# Interface mutations in a nanobody against a DUF5679 domain-containing protein

The target is a DUF5679 domain-containing protein from Pseudomonadota, and the sequence considered here may represent a single domain of it.

Target sequence: MVMESLPTFTKPASQRWESIPADIRQRLLSNVWCGQCRHETTITNFSGTIKGGDLLLVGKCAECRSDVARVIEGS

The binder is a nanobody (VHH) of 116 residues.

Starting sequence: QLQLVESGGGLVQAGGSLRLSCTASGSVVGMGWFRQGPGKEREFVAYINFILGMIYYADSVKGRFTISRDNAKNTLYLQMNSLKSEDTAVYYCAARPDEDSHRRVWGKGTRVTVSS

Predicted structure:
């Protein structure tokens, strides 16, 4: 992932995302629940925002292309 | 090969409770429950991702069912409260063996019948 090249992240979301170790970021991206597939999947083409103090990723399931989201709670 | 053994199914009265168990024979990174009612397709019930500790429920069971695990026994539980006739199904345990794939291994199932 090239985080510095993600214009779809808000600045606060980008800062929160960059604070996460790269190996943890990969696990967060590869363990997103897809309701259509009814199992975990990899999120692709995603954006990032802060919602209620949490980092929200919104994107597409790598397998079926349905909308998926991931909330990453603040510490 | 990873094997999953479910238990705890049976006949229970509407409004009652039942606890299902599923023991995995080896290492897993996530486990969950699916169910298949008479003449219906298998549907998702609940799941725990062990890598990140995330828990998911189908809307139809939120507030009534609780999924949990005993890591020492390599056992997954489903506590089912406030049971309804619609919950009648064969309940299947499913597990994800490793992080390298999203594929699942399935148990043989345990039957739950909710009488009115």
């Amino acid at each position: 992932m090239v985080m510095e090249s993600l214009p779809t992240f808000t600045k606060p979301a980008s800062q929160r995302w960059e604070s996460i170790p790269a190996d943890i970021r990969q696990r967060l991206l590869s363990n997103v629940w897809c309701g259509q597939c009814r199992h975990e999947t990899t999120i692709t083409n995603f954006s990032g925002t802060i919602k209620g103090g949490d980092l929200l990723l919104v994107g597409k399931c790598a397998e079926c292309r349905s909308d998926v989201a991931r909330v990453i709670e603040g510490s | 090969q990873l094997q999953l053994v479910e238990s705890g199914g049976g006949l229970v009265q509407a409004g009652g409770s039942l606890r299902l168990s599923c023991t995995a024979s080896g290492s897993v990174v996530g486990m969950g429950w699916f169910r298949q009612g008479p003449g219906k397709e298998r549907e998702f019930v609940a799941y725990i991702n062990f890598i990140l500790g995330m828990i998911y429920y189908a809307d139809s069971v939120k507030g009534r069912f609780t999924i949990s695990r005993d890591n020492a026994k390599n056992t997954l539980y489903l506590q089912m409260n406030s049971l309804k006739s619609e919950d009648t199904a064969v309940y299947y345990c499913a597990a994800r063996p490793d992080e390298d794939s999203h594929r699942r291994v399935w148990g043989k199932g345990t039957r739950v019948t909710v009488s009115s």

Residues are numbered sequentially along each chain rather than by an antibody convention. The site on the target comprises Ile24, Arg27, Leu28 and Ser30 in helices; Trp33, Arg38, His39, Glu40, Thr41 and Arg70 in strands; and Asn31, Thr42 and Glu63 in loops. Nothing here is measured, as all structures and effects on binding are computed.

Each trial alters the incumbent, the best design up to that point, and is compared with it. A mutation is carried forward only if it improves predicted binding.

## Trial 1: L52F

In the starting binder, Leu52 rests against the target's Leu28 and Asn31. The binder is altered by L52F, and its predicted grip on the target is thereby greatly tightened.

Phe52 keeps both partners and also reaches the target's Arg27 and Arg70, although the binder's His102 loses a hydrogen bond to the target backbone at Ser30. The broad ring probably covers this surface more fully than leucine does, and aromatic faces pair well with arginine side chains. The L52F variant becomes the incumbent.

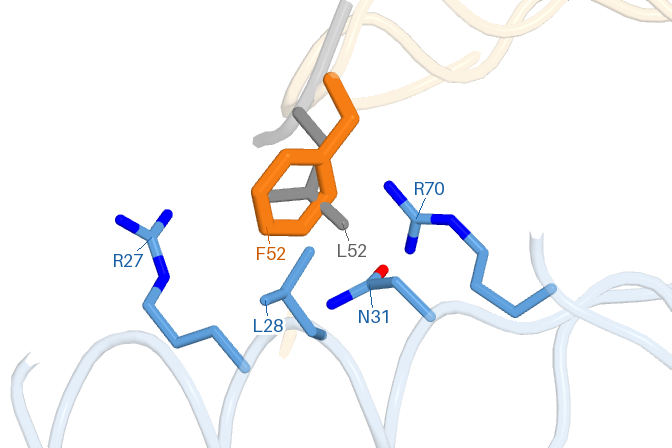
L52F is shown with the old side chain in gray, the new one in orange, and target residues Arg27, Leu28, Asn31 and Arg70 in blue. Here and below, any dashes link polar atoms that lie close in one sampled model; only those that persist from model to model count as bonds in the text.

## Trial 2: E99Y

The binder's Glu99, here changed to tyrosine, forms a salt bridge with the target's Arg27. The binder with E99Y is predicted to underperform the incumbent by a wide margin.

The variant cannot be placed reliably on the target, so its contacts are unknown. Tyrosine is neutral and bulkier than glutamate, which makes loss of the charge pair, perhaps compounded by crowding, a likely cause.

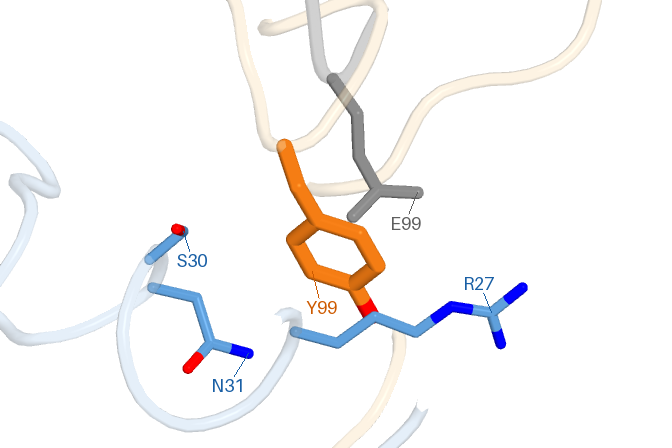
E99Y is shown with target residues Arg27, Ser30 and Asn31.

## Trial 3: R104D

Arg104 of the binder hydrogen-bonds to the target backbone at Arg38 and lies against the target's His39. Modelled binding after R104D is far worse than that of the incumbent.

No dependable structure of the complex emerges. Aspartate both shortens the side chain and reverses its charge near the target's Glu40, and this trial alone cannot separate the two effects.

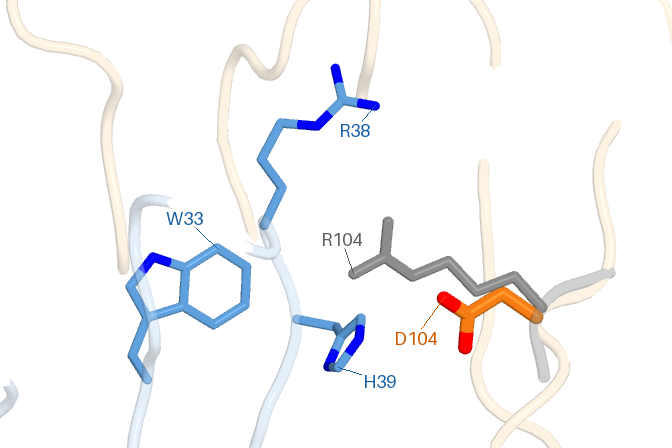
R104D is laid onto the earlier design's pose beside target residues Trp33, Arg38 and His39.

## Trial 4: Y47R

The binder's Tyr47 sits against the target's Trp33 and Glu40 and hydrogen-bonds to the latter. Compared with the incumbent, Y47R is computed to bind much more weakly.

How the variant would sit on the target is unresolved. Arginine could in principle pair with the glutamate, but that possibility apparently does not make up for losing a rigid ring beside the tryptophan.

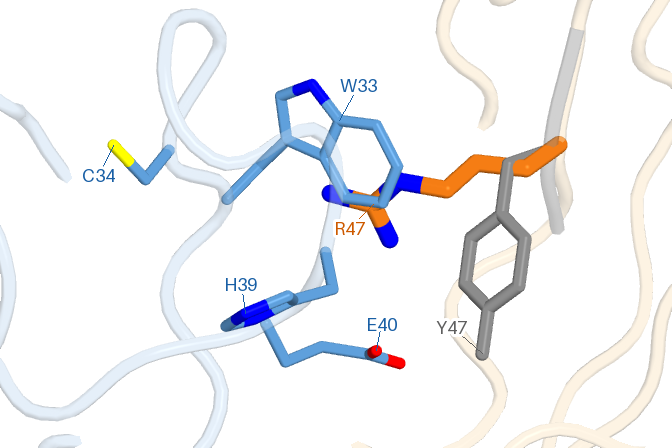
R47 of the Y47R variant is laid onto the earlier design's pose among target residues Trp33, Cys34, His39 and Glu40.

## Trial 5: H102R

In the incumbent, His102 contacts the target's His39 and Glu40 and hydrogen-bonds to the backbone of that glutamate. The binder is altered by H102R, and its predicted grip is thereby loosened.

Arg102 only grazes the target's Glu63, and the binder's Phe34 loses contact with the target's Arg38. The compact imidazole seems to fit against the target strand in a way that a long, flexible side chain does not.

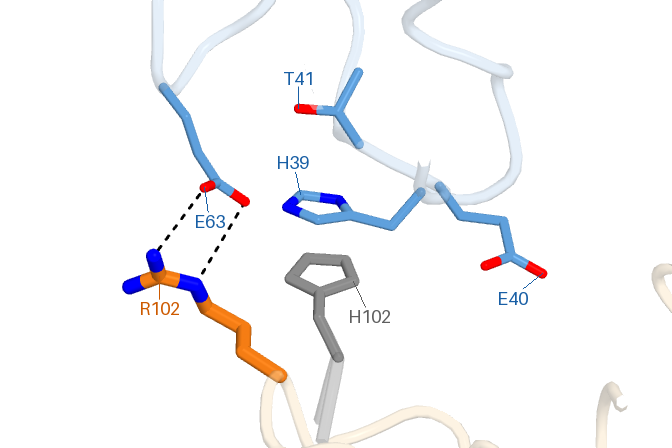
H102R is shown with target residues His39, Glu40, Thr41 and Glu63.

## Trial 6: Y56R

Tyr56 of the binder leans on the target's Trp33. The binder with Y56R is expected to fall far short of the incumbent.

The modelled complex is too uncertain to yield contacts. The binder's Phe44, Tyr47 and Tyr56 all meet the same tryptophan, and introducing a charge in place of one ring plausibly disrupts this aromatic cluster.

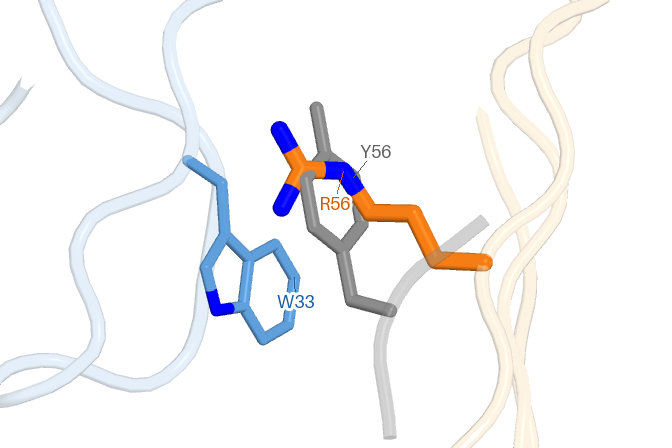
Y56R is shown beside the target's Trp33.

## Trial 7: Y47L

Leucine now replaces the binder's Tyr47, which contacts the target's Trp33 and Glu40. Predicted binding after Y47L is much poorer than that of the incumbent.

The variant has no well-defined position on the target. Leucine is hydrophobic but has neither a flat ring nor a hydroxyl to offer the glutamate, which suggests that hydrophobicity alone is insufficient here.

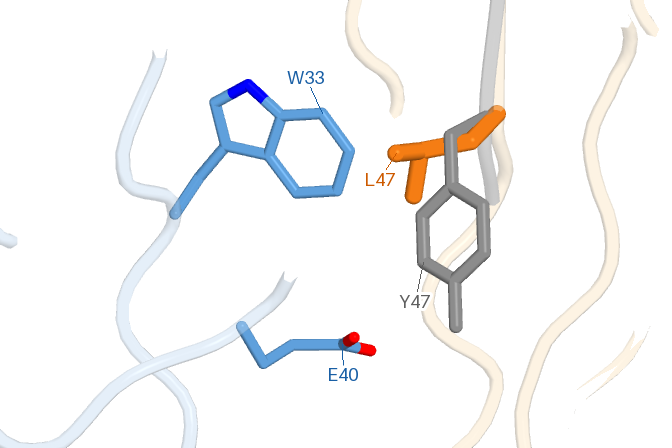
Y47L is laid onto the earlier design's pose beside target residues Trp33 and Glu40.

## Trial 8: F52D

The incumbent's Phe52 lies among the target's Arg27, Leu28, Asn31 and Arg70. Against the incumbent, F52D is far weaker in computed binding.

No trustworthy arrangement of the two chains is obtained. Although the neighbouring arginines might seem to invite a carboxylate, aspartate is small and costly to remove from water, and it probably cannot replace the ring's packing against the target's Leu28.

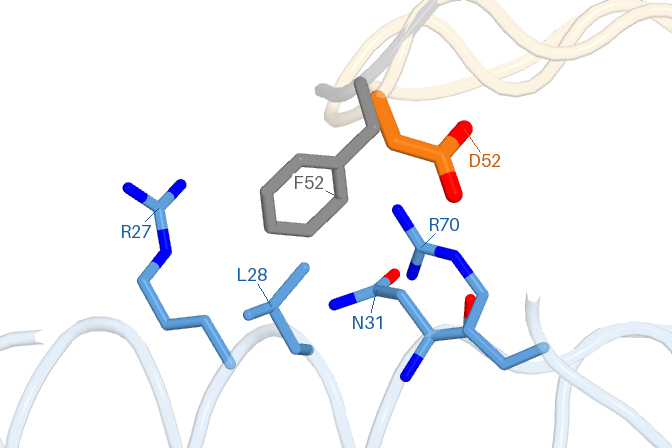
F52D is laid onto the earlier design's pose among target residues Arg27, Leu28, Asn31 and Arg70.

## Trial 9: Y47V

The binder is altered by Y47V, which puts valine in place of the tyrosine that meets the target's Trp33 and Glu40. Its predicted hold is thereby greatly loosened.

The binding geometry is again uncertain. Valine is shorter still than leucine and cannot hydrogen-bond through its side chain, so it presumably serves neither target residue well.

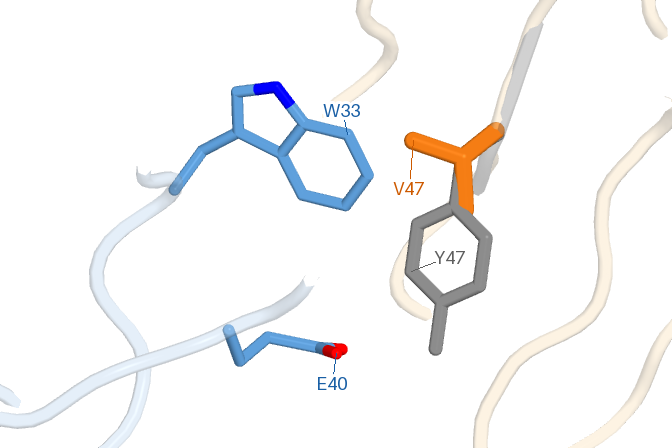
Y47V is laid onto the earlier design's pose next to target residues Trp33 and Glu40.

## Trial 10: R104N

Asparagine replaces the binder's Arg104, which touches the target's His39 and bonds to its backbone at Arg38. The binder with R104N is predicted to underperform the incumbent severely.

Asn104 makes only marginal contact with the target's Arg38. Contacts around the target's Glu40 also shift: the binder's Asn49 gains packing there, its Arg96 loses packing, and its His102 loses the backbone hydrogen bond. Because asparagine is neutral, charge repulsion is unlikely to be the whole explanation for R104D, and a short polar side chain may simply cover too little of the target.

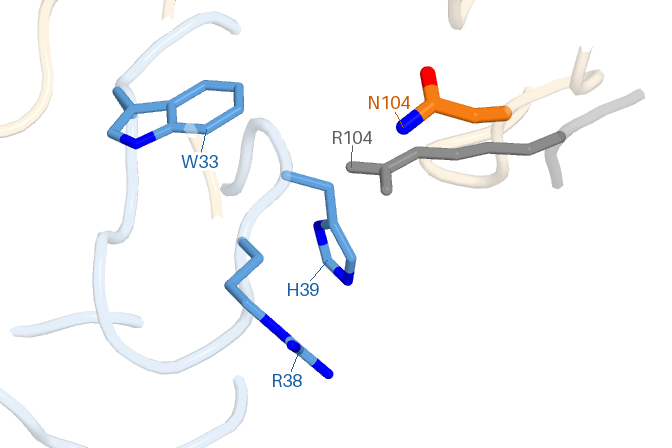
R104N is shown with target residues Trp33, Arg38 and His39.

## Trial 11: R96K

The binder's Arg96 hydrogen-bonds to the target's Asn31 and lies along the target's Glu40, with which it forms a salt bridge. Modelled binding after R96K is worse than that of the incumbent.

Lys96 retains the positive charge but scarcely reaches the glutamate. The position appears to depend on the longer reach and planar guanidinium group of arginine, which can engage both target residues at once.

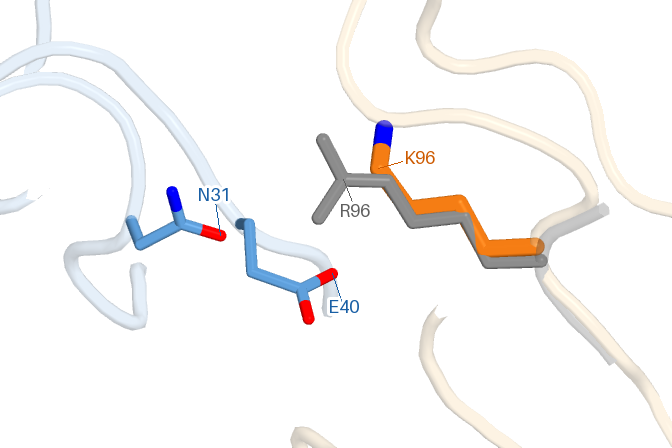
R96K is shown with target residues Asn31 and Glu40.

## Trial 12: M54D

Met54 of the binder makes only light contact with the target's Arg70. Relative to the incumbent, M54D is predicted to bind more strongly.

Asp54 forms a salt bridge with that arginine, and the gain probably comes from turning a glancing contact into a charge pair. Unlike aspartate at binder position 52, it sacrifices little packing. The incumbent is now L52F+M54D.

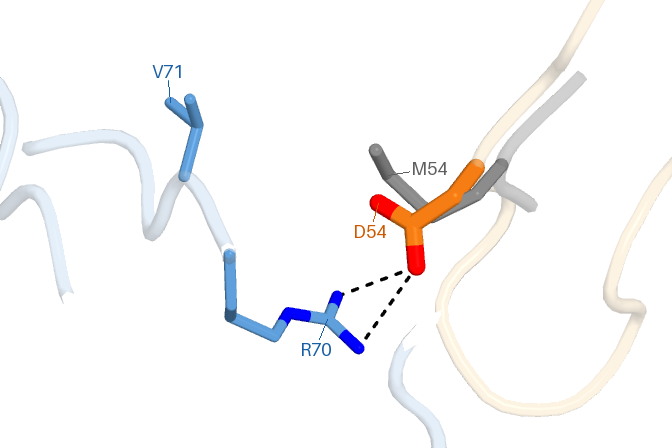
M54D is shown with target residues Arg70 and Val71.

## Trial 13: R104E

In the new incumbent, Arg104 hydrogen-bonds to the target backbone at Arg38. The binder is altered by R104E, and its computed grip is thereby much weakened.

The variant cannot be positioned with any certainty. Glutamate is longer than aspartate, but its carboxylate cannot donate a hydrogen bond and may be repelled by the target's Glu40, so added length alone does not seem to be enough.

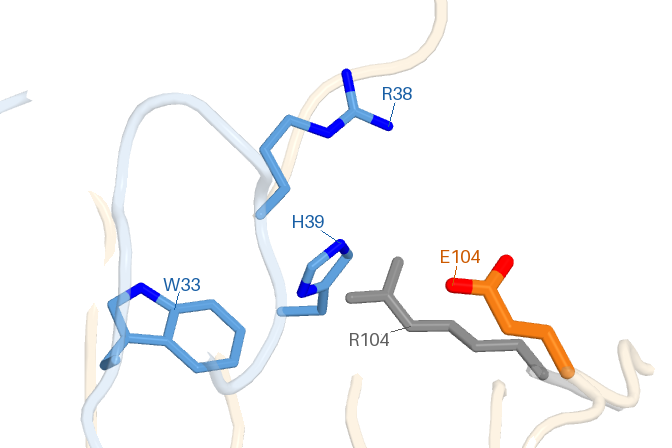
R104E is laid onto the earlier design's pose beside target residues Trp33, Arg38 and His39.

## Trial 14: F52L

This mutation restores the starting leucine in place of the binder's Phe52, which contacts the target's Arg27, Leu28, Asn31 and Arg70. The binder with F52L is expected to trail the incumbent by a large margin.

No reliable complex is obtained, although the starting design had one with leucine here, a difference the contacts do not explain. The binder's Asp54 apparently cannot compensate for the missing ring.

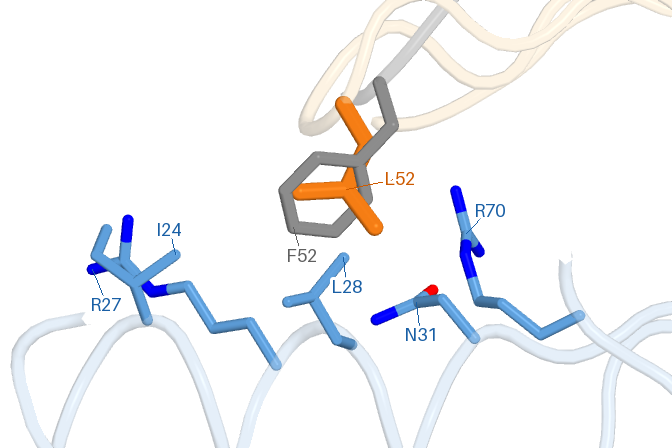
F52L is shown with target residues Ile24, Arg27, Leu28, Asn31 and Arg70.

## Trial 15: Y47L

Leucine again replaces the binder's Tyr47, the partner of the target's Trp33 and Glu40, this time in the L52F+M54D background. Predicted binding after Y47L is far worse than that of the incumbent.

As before, the variant's placement is unresolved. The agreement between the two backgrounds suggests that the added salt bridge does not relieve the need for this tyrosine.

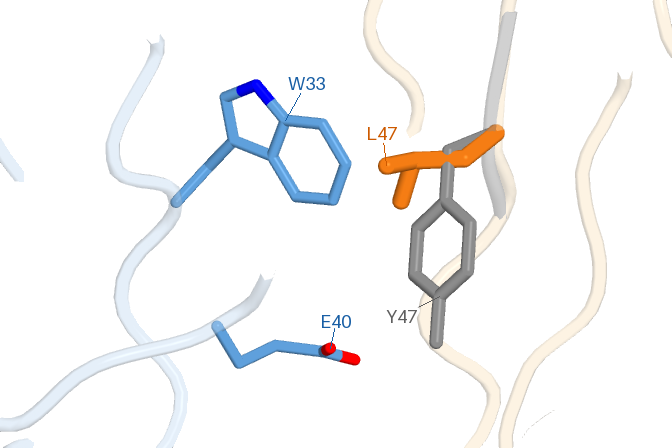
Y47L is laid onto the earlier design's pose with target residues Trp33 and Glu40.

## Trial 16: R104F

Phenylalanine replaces the binder's Arg104, which hydrogen-bonds to the target backbone at Arg38. Compared with the incumbent, R104F is stronger in computed binding.

Phe104 gives up that bond and settles against the target's Trp33 and His39. Elsewhere, the binder's Asn49 gains packing with the target's Glu40, and the binder's His102 gains contact with the target's Thr41 and a bond to the target backbone at Ser30. The binder's Arg96 loses its packing against the target's Glu40, and the binder's Glu99 loses a hydrogen bond to the target's Asn31.

Positive charge therefore appears dispensable at position 104. Arginine and phenylalanine both offer a large side chain with a flat face, and the smaller polar surfaces of aspartate, asparagine and glutamate may be unable to substitute. The incumbent becomes L52F+M54D+R104F.

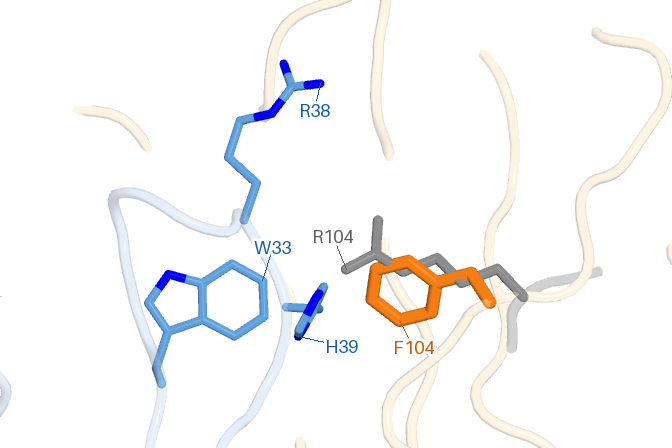
R104F is shown with target residues Trp33, Arg38 and His39.

## Trial 17: R103A

The binder's Arg103 hydrogen-bonds to the target's His39 and forms a salt bridge with the target's Glu63. The binder is altered by R103A, and its predicted grip is thereby greatly loosened.

No credible binding geometry results. A methyl group can supply neither arginine's charge nor its side-chain hydrogen bonds, which probably accounts for the decline, and Arg103 is retained.

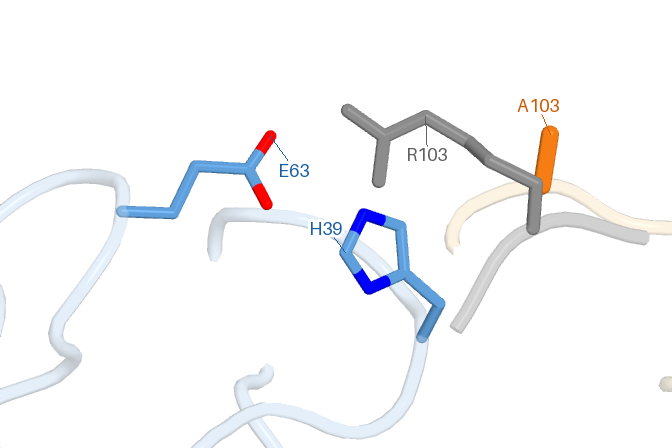
R103A is laid onto the earlier design's pose beside target residues His39 and Glu63.

## L52F+M54D+R104F and the preferences of the target

The best design overall is L52F+M54D+R104F. It is predicted to bind far better than the starting nanobody, and its interface is modelled with confidence.

Final sequence: QLQLVESGGGLVQAGGSLRLSCTASGSVVGMGWFRQGPGKEREFVAYINFIFGDIYYADSVKGRFTISRDNAKNTLYLQMNSLKSEDTAVYYCAARPDEDSHRFVWGKGTRVTVSS

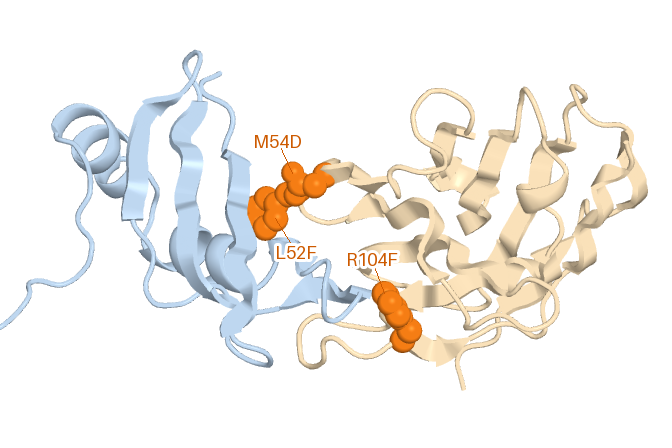
The whole final complex is shown with the target in pale blue, the binder in pale orange, and the side chains that differ from the start as orange spheres.

The predictions favor aromatic side chains on two patches of the target. The binder's Phe52 covers the surface formed by the target's Arg27, Leu28, Asn31 and Arg70, while the binder's Phe44, Tyr47, Tyr56 and Phe104 gather around the target's Trp33. Tyrosine is preferred to every replacement tried at binder position 47, although no variant separates the contribution of its ring from that of its hydroxyl.

Around these patches, the predictions favor well-matched polar partners. On the binder, Asp54 and Glu99 pair with the target's Arg70 and Arg27, respectively, and the binder's Arg96 and Arg103 pair with the target's Glu40 and Glu63. The binder's His102 supplies hydrogen bonds to the target backbone. Binder residues Phe34, Arg42, Phe44 and Asn49 also make contacts, but their importance is untested.

The changes to avoid, by the same predictions, are aliphatic or charged replacements at binder positions 47 and 52, arginine at 56 or 102, and acidic or small polar residues at 104. Replacing the salt-bridging residues at 96, 99 and 103 is also disfavored in each case tried, even by lysine for arginine. On this target, a complementary charge seems to help where it adds to the existing packing rather than taking its place.